Single swaps in a minibinder against propanediol dehydratase

The target was propanediol dehydratase from Enterococcus, possibly a single domain of it: MVVSDFSIRPQIFIYVTDEKLTATIEYLLYGIEEEGIPYQIVAVSAQEAVAAAYEAAKTSSLSTGVGCDGQKVVLHYKNLAPNQPYLVIDRYQTVSKKQLKAFGSNCARLVKRIPFKDLEENE

The starting design was an 83-residue minibinder: MRVRIVEADGASSDIQDIAKRLAIQLAPDEVPDDAEVFLELHRDDDGNFYAELYDEDGNEIQDFPVPKGNVSLPEWLRRRRRR

In silico complex, binder last:
């Protein structure tokens, strides 16, 4: 009868500053899922995405966190300086679905320690 | 810790600077503050980089992906405003 172990499973934590924001990162989530790394989304009262991502990274047993505040999506890692995240997409709701999915893939690729996909769209 | 790039595989100075910063920040606590470490950058067929970090004895310390830069503006703002 062991049910509580789900809270310590290796996973990327995704902190959103409003639960409604989860719908805005659907393609980011597809990117993570495509790479096969588990994740959990948590609504938090953080003020902005960089701080949220850092806290998520510190909570994650994979040391990898994502923050979303409606303007930015941020990939962070627990060893980094709090104000120097790994990747940022500013104004992420204006970028292509392909770019957002590539960002999600890169969150998982950091965990796997493999090369990132290119976020820049040539056209 | 001092990071010396010994293989850049065509990486720009911006990418090399990012890789050095990441090497310092991601280094395990076991690496001494005064150590010299050696960084190899490797480029894949799509032009994306990853880094391998070695100590003076040639032991791998760690590897990590290297971003080309952050996407900090929407696409229309990255174009010059007058165009």
């Amino acid at each position: 009868m062991v049910v509580s172990d789900f809270s310590i499973r290796p996973q990327i934590f995704i902190y959103v500053t409003d639960e409604k924001l989860t719908a805005t990162i659907e393609y980011l989530l597809y990117g993570i899922e495509e790479e096969g790394i588990p994740y959990q989304i948590v609504a938090v009262s953080a003020q902005e995405a960089v701080a949220a991502a850092y806290e998520a990274a510190k909570t994650s047993s994979l040391s990898t966190g994502v923050g979303c505040d409606g303007q930015k999506v941020v990939l962070h890692y627990k060893n980094l300086a709090p104000n120097q995240p790994y990747l940022v997409i500013d104004r992420y709701q204006t970028v292509s679905k392909k770019q957002l999915k590539a960002f999600g893939s890169n969150c998982a690729r950091l965990v796997k320690r493999i090369p990132f996909k290119d976020l820049e769209e040539n056209e | 810790m001092r990071v010396r790039i010994v293989e850049a595989d065509g990486a720009s100075s911006d990418i090399q600077d990012i890789a050095k910063r990441l090497a310092i920040q991601l280094a395990p606590d076991e690496v001494p503050d005064d150590a010299e470490v050696f960084l190899e950058l490797h480029r894949d067929d799509d032009g994306n980089f990853y880094a391998e970090l070695y100590d003076e004895d040639g032991n791998e310390i760690q590897d990590f992906p290297v971003p080309k830069g952050n996407v900090s503006l929407p696409e229309w703002l990255r174009r010059r405003r007058r165009r």

The site centred on the target's Y77 to L87 and L110 to E120. The binder's first helix brought L22, Q25 and L26 to the former stretch, N48 and Y50 on its third strand met the latter, and P65 and P67 reached both. All structures here were modelled, and each outcome describes how binding was predicted to change, with nothing measured. Each mutant carried one swap and was compared with the baseline, the best design up to that point.

The first mutant was R78I, in a binder loop where arginine formed a salt bridge with the target's E120. Predicted binding was essentially unchanged. Isoleucine found no lasting partner, while the binder's Y50 gained contact with the target's I114. The salt bridge seemed dispensable, as exposed ion pairs often are.

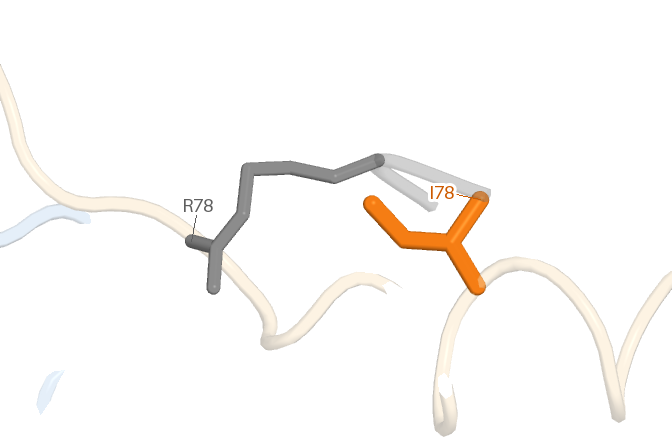
R78I, with the old binder laid onto the new pose and no target residue near enough to draw; in close-ups the old side chain is gray, the new one orange and target residues blue. These views use one predicted model apiece and draw its polar contacts as dashes; the description keeps to bonds found in a majority of the models.

F64D changed a residue on the binder's fourth strand that only grazed the target's Y86 and R113. This mutant was a much poorer predicted binder, and it could not be placed reliably on the target. Such light contacts hardly explained the loss. The phenylalanine may have supported the binder's own fold, in a spot unsuited to a charge.

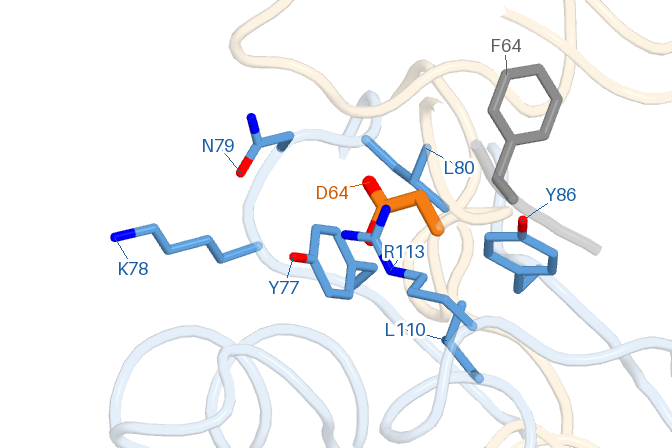
F64D, laid onto the earlier design's pose, with target residues Y77, L80, Y86 and R113.

In the following binder loop, N70V replaced an asparagine that brushed the target's Y86, L87 and V88. Predicted binding was weaker. Valine rested against V88, so the contacts offered no clear cause. Its branching next to the backbone may have restricted the loop's shape.

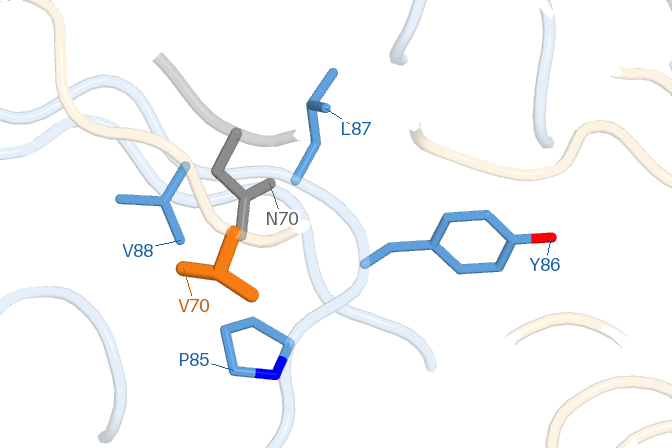
N70V beside the target's P85, Y86, L87 and V88.

L26Q altered the binder's first helix, where leucine nestled against the target's Y77, L80 and Y86. The mutant was neither a better nor a poorer predicted binder. Glutamine kept the contact with Y77 and hydrogen-bonded to Y86 and R113, while the binder's L22 picked up L80. These gains probably offset the lost nonpolar contact.

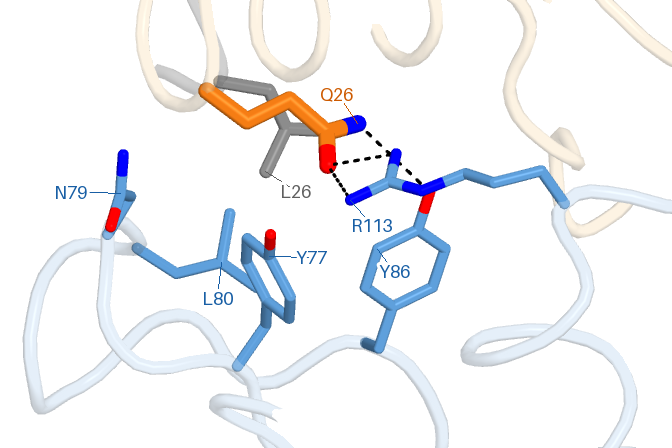
L26Q among the target's Y77, N79, L80, Y86 and R113.

P65K replaced a proline on the binder's fourth strand that lay against the target's Y86, L110, R113, P115 and F116 and hydrogen-bonded to Y86 through its backbone. Predicted binding was far weaker, and no dependable arrangement of the complex emerged. A compact, rigid ring probably suited this largely nonpolar hollow, whereas lysine would have brought a long chain and a positive charge close to R113.

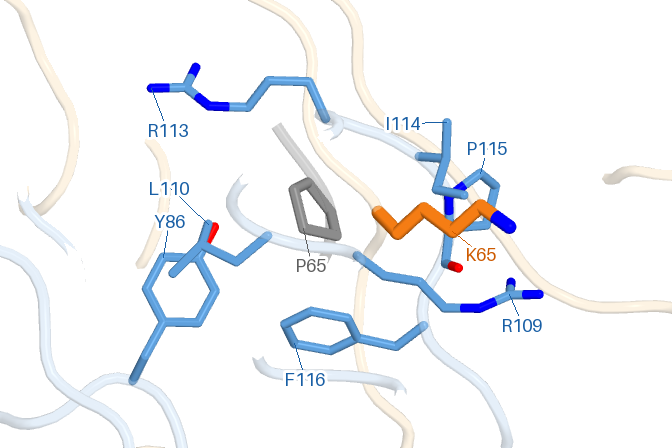
P65K, laid onto the earlier design's pose, with the target's Y86, L110, R113, P115 and F116.

On the binder's third strand, N48Y exchanged an asparagine that touched the target's F116 and D118 and hydrogen-bonded to the backbone of F116. The result was a far poorer predicted binder, whose position on the target was uncertain. A small amide can reach a backbone group at close range, and tyrosine was probably too bulky to do the same.

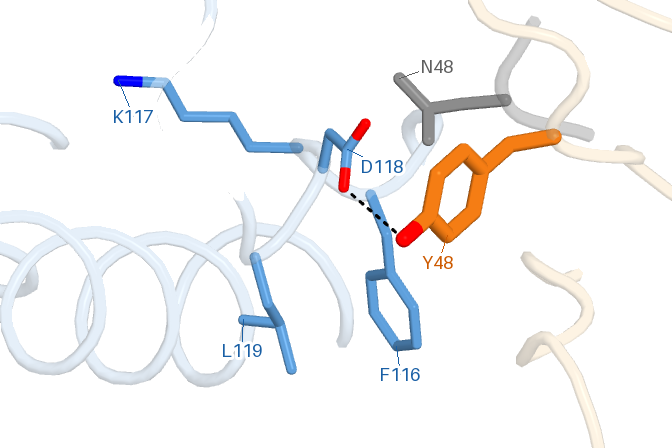
N48Y next to the target's F116, K117, D118 and L119.

S72E changed a binder loop serine in faint contact with the target's V88 and D90. Predicted binding stayed about level. Glutamate lay against D90, bringing two negative charges together. The added contact may have balanced the repulsion, or water may have screened it.

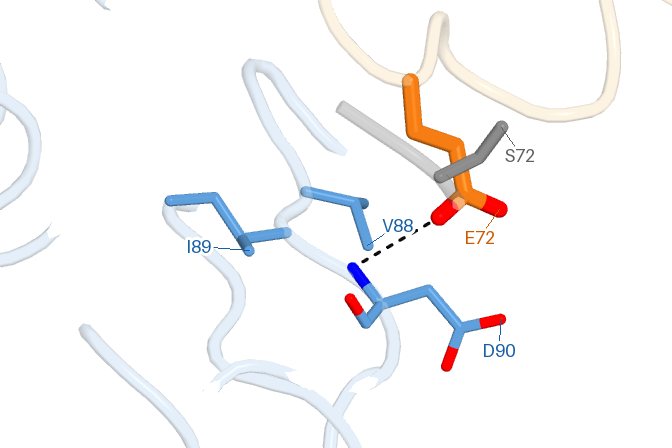
S72E with the target's V88, I89 and D90.

N70W returned to the binder asparagine that skimmed the target's Y86, L87 and V88. It made little difference to predicted binding. Tryptophan leaned on Y86 and the binder shifted, bringing its F64 against the target's R113 but losing the hydrogen bonds from Q25 to the target's Q84 and from the D63 backbone to R113. Since so large a residue was tolerated, valine's trouble was more likely shape than size.

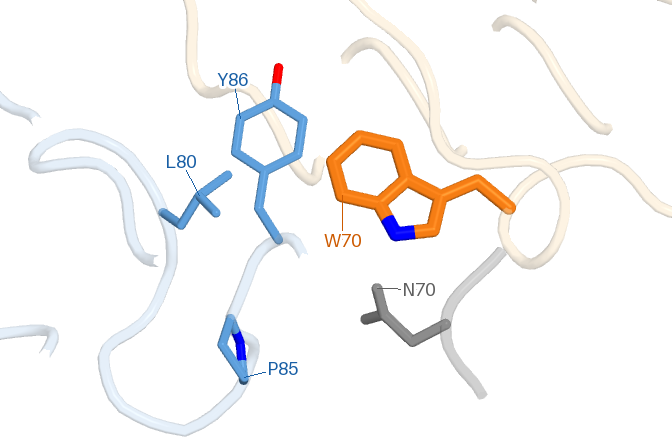
N70W, with the old binder laid onto the new pose, near the target's L80, P85 and Y86.

In the same binder loop, L73K replaced a leucine that scarcely reached the target's D90. The mutant was about as good a predicted binder as the baseline. Lysine made no persistent contact, though the binder's Y50 now touched the target's R113 and I114 and hydrogen-bonded to the R113 backbone. The flexible lysine could presumably turn toward solvent.

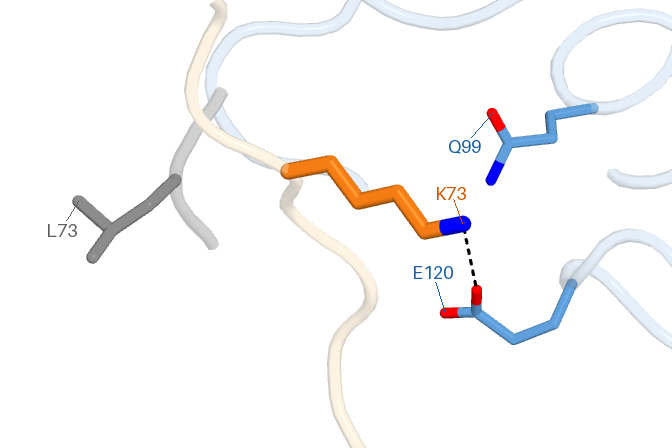
L73K, with the old binder laid onto the new pose, and the target's Q99 and E120.

F64L revisited the binder phenylalanine at the fringe of the target's Y86 and R113. Predicted binding hardly moved. Leucine settled against R113, and the backbone hydrogen bond from the binder's D63 to R113 was lost. Taken with F64D, this suggested that the position needed a nonpolar side chain but not necessarily a ring.

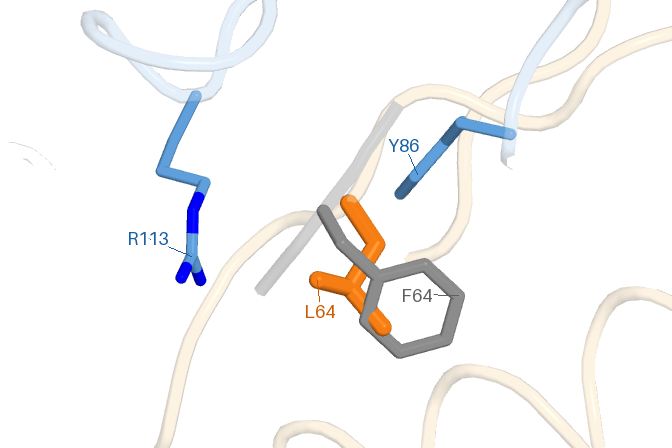
F64L beside the target's Y86 and R113.

S72G removed the side chain of the binder serine that glanced off the target's V88 and D90. This mutant was a much better predicted binder and became the baseline. The binder shifted, and G72 formed a backbone-to-backbone hydrogen bond with V88. The backbones of the binder's N70 and V71 bonded to the target's E120, and that of L26 to the target's N79. In exchange, Q25 let go of the target's L80 and Q84, and P67 left Y86. Glycine can approach closely and adopt backbone angles difficult for other residues, which probably let the loop dock along the target's strand as it had not with serine or glutamate.

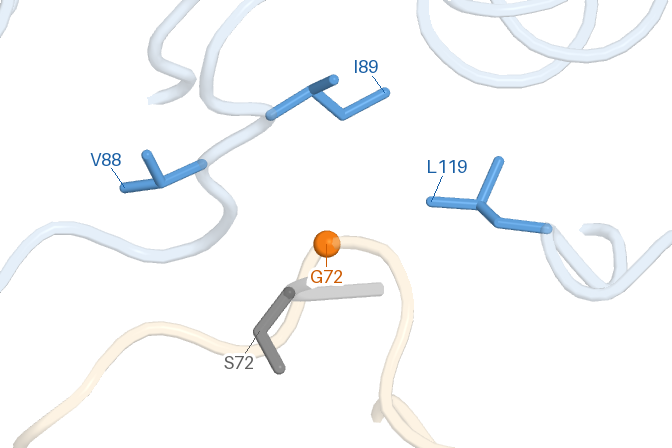
S72G, with the old binder laid onto the new pose, alongside the target's V88, I89 and L119.

With G72 in place, V71I enlarged the neighbouring binder valine, which sat against the target's L119 and E120 and bonded to E120 through its backbone. Predicted binding was much weaker. Isoleucine touched the target's I89 and L119 but lost E120, hydrogen bond included. The fit was apparently so snug that one extra carbon displaced the backbone.

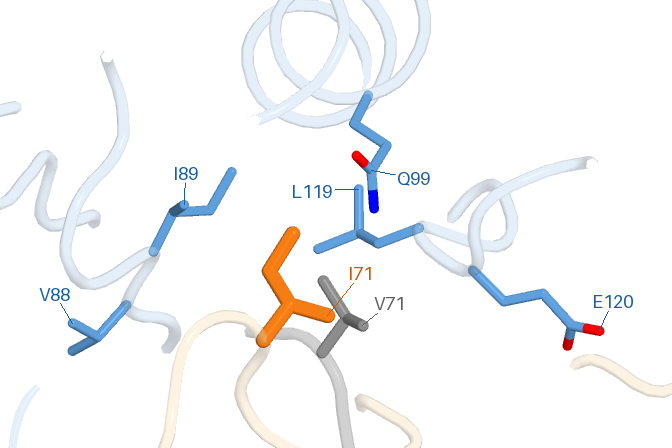
V71I among the target's V88, I89, Q99, L119 and E120.

V71H put histidine in place of the same valine, with its hold on the target's L119 and E120. It was a poorer predicted binder. Histidine preserved those contacts and the backbone hydrogen bond, which may be why it cost less than isoleucine. The contacts did not explain the remaining loss, though a polar ring might suit L119 less well than valine did.

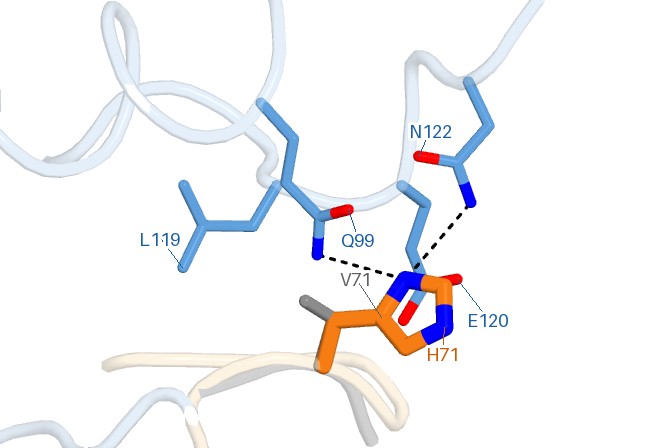
V71H near the target's Q99, L119, E120 and N122.

L73F changed the binder leucine that, in this baseline, lightly met the target's V88. Predicted binding became far weaker. Phenylalanine only grazed the target's D90, and the binder moved. Its L26 lost the target's Y86 and the bond to N79, and its D44 lost a contact with the target's P115, although Q25 engaged the target's L80, A81 and Q84. A rigid ring may have been harder to accommodate than lysine, but lysine had been tried before the loop was repositioned.

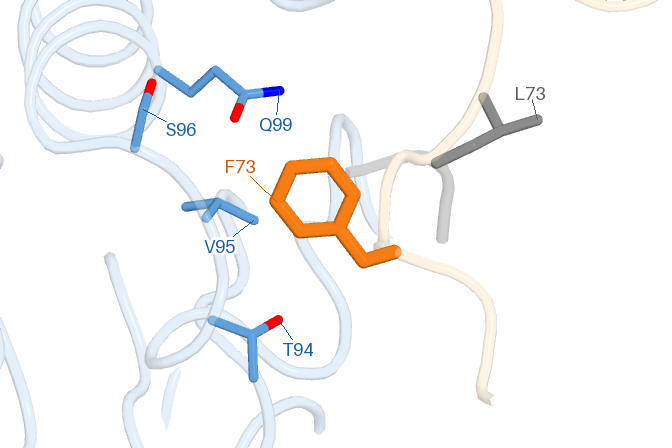
L73F, with the old binder laid onto the new pose, and the target's T94, V95, S96 and Q99.

N70P replaced the binder asparagine whose backbone now hydrogen-bonded to the target's E120. A much poorer predicted binder resulted. Proline kept no regular contact and the binder shifted, parting L26 from the target's N79 and L80, and D44 from P115. The binder's Q25 and P67 regained their earlier contacts with L80 and Y86. Proline has no backbone NH to donate and, even more than valine, constrains the chain, so it probably disrupted the docked loop.

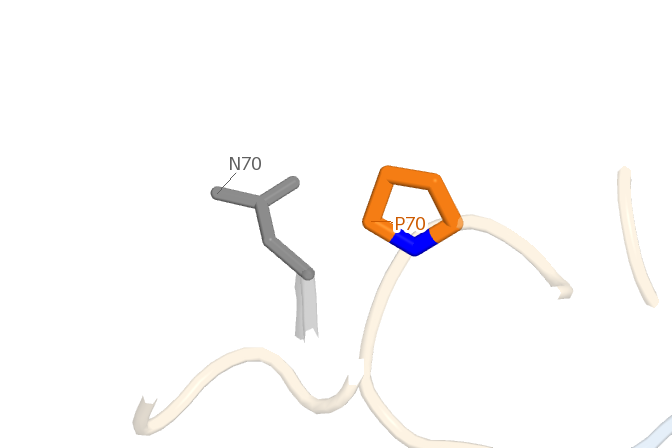
N70P, with the old binder laid onto the new pose and no target residue within drawing distance.

L26Y changed the binder's helix leucine, which lay against the target's Y77, L80 and Y86 and bonded to N79 through its backbone. Predicted binding was weaker. Tyrosine retained Y77 and Y86 and hydrogen-bonded to the latter, but lost L80 and N79. The binder's W76 also lost L80, while Q25 regained L80 and Q84. The ring was probably too large for a space that had accepted the slimmer glutamine in the earlier baseline.

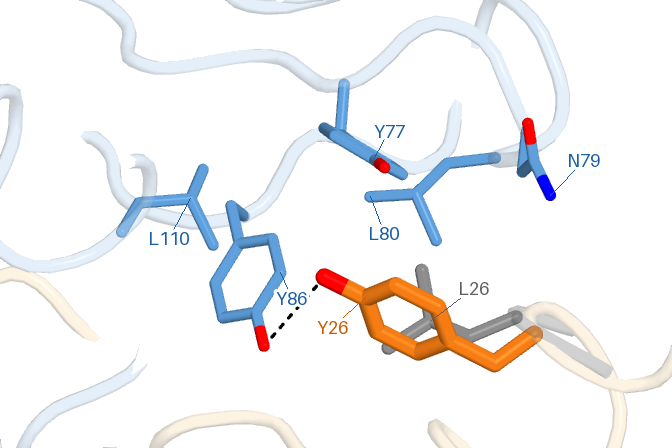
L26Y among the target's Y77, N79, L80, Y86 and L110.

Y50L altered the binder's third strand, where tyrosine rested on the target's P115. The mutant was a better predicted binder and was kept as the baseline. Leucine touched both I114 and P115, and its smaller, nonpolar side chain plausibly matched them more closely. Tyrosine had also reached I114 in R78I and L73K without benefit, so the quality of the fit probably mattered more than that contact alone.

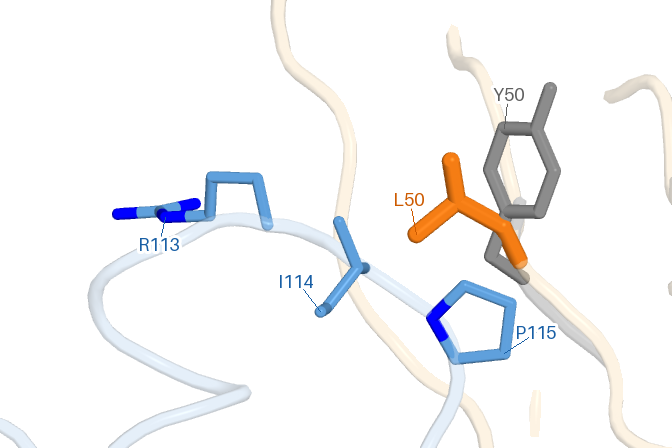
Y50L against the target's R113, I114 and P115.

The best design overall carried S72G and Y50L. It was a far better predicted binder than the starting design, and its interface was modelled with confidence. Its sequence was: MRVRIVEADGASSDIQDIAKRLAIQLAPDEVPDDAEVFLELHRDDDGNFLAELYDEDGNEIQDFPVPKGNVGLPEWLRRRRRR

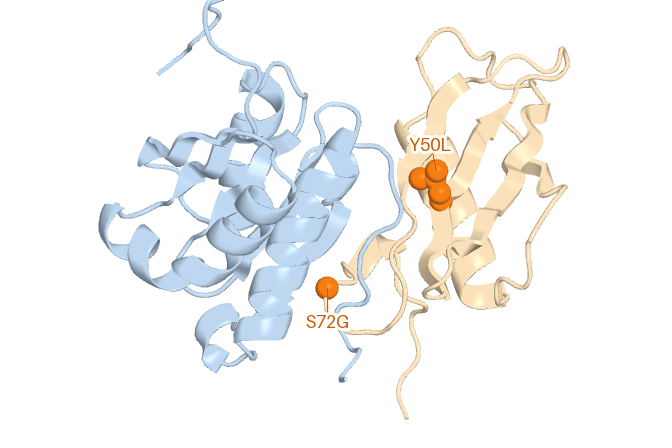
The final complex, with the target in pale blue, the binder in pale orange and the side chains that differ from the start as orange spheres.

Against this target, the predictions favored a binder loop lying close enough to hydrogen-bond through its backbone to the target's V88 and E120. That called for glycine at binder position 72, valine at 71 against the target's I89 and L119, and a residue such as asparagine at 70 that left the backbone free. They also favored compact side chains along the target's L110 to F116, with proline at 65, leucine at 50 and asparagine at 48 to bond to the F116 backbone. Leucine at 26 suited the target's Y77, L80 and Y86, and position 64 was best kept nonpolar. The binder's L22, P67, P74 and W76 added contacts between the target's L80 and L87 but were never varied.

The predictions disfavored aspartate at 64, lysine at 65, valine or proline at 70, anything tried that was larger than valine at 71, and aromatic rings at 26, 48 and 73. Overall, they favored close fit and backbone hydrogen bonds over added bulk or charge.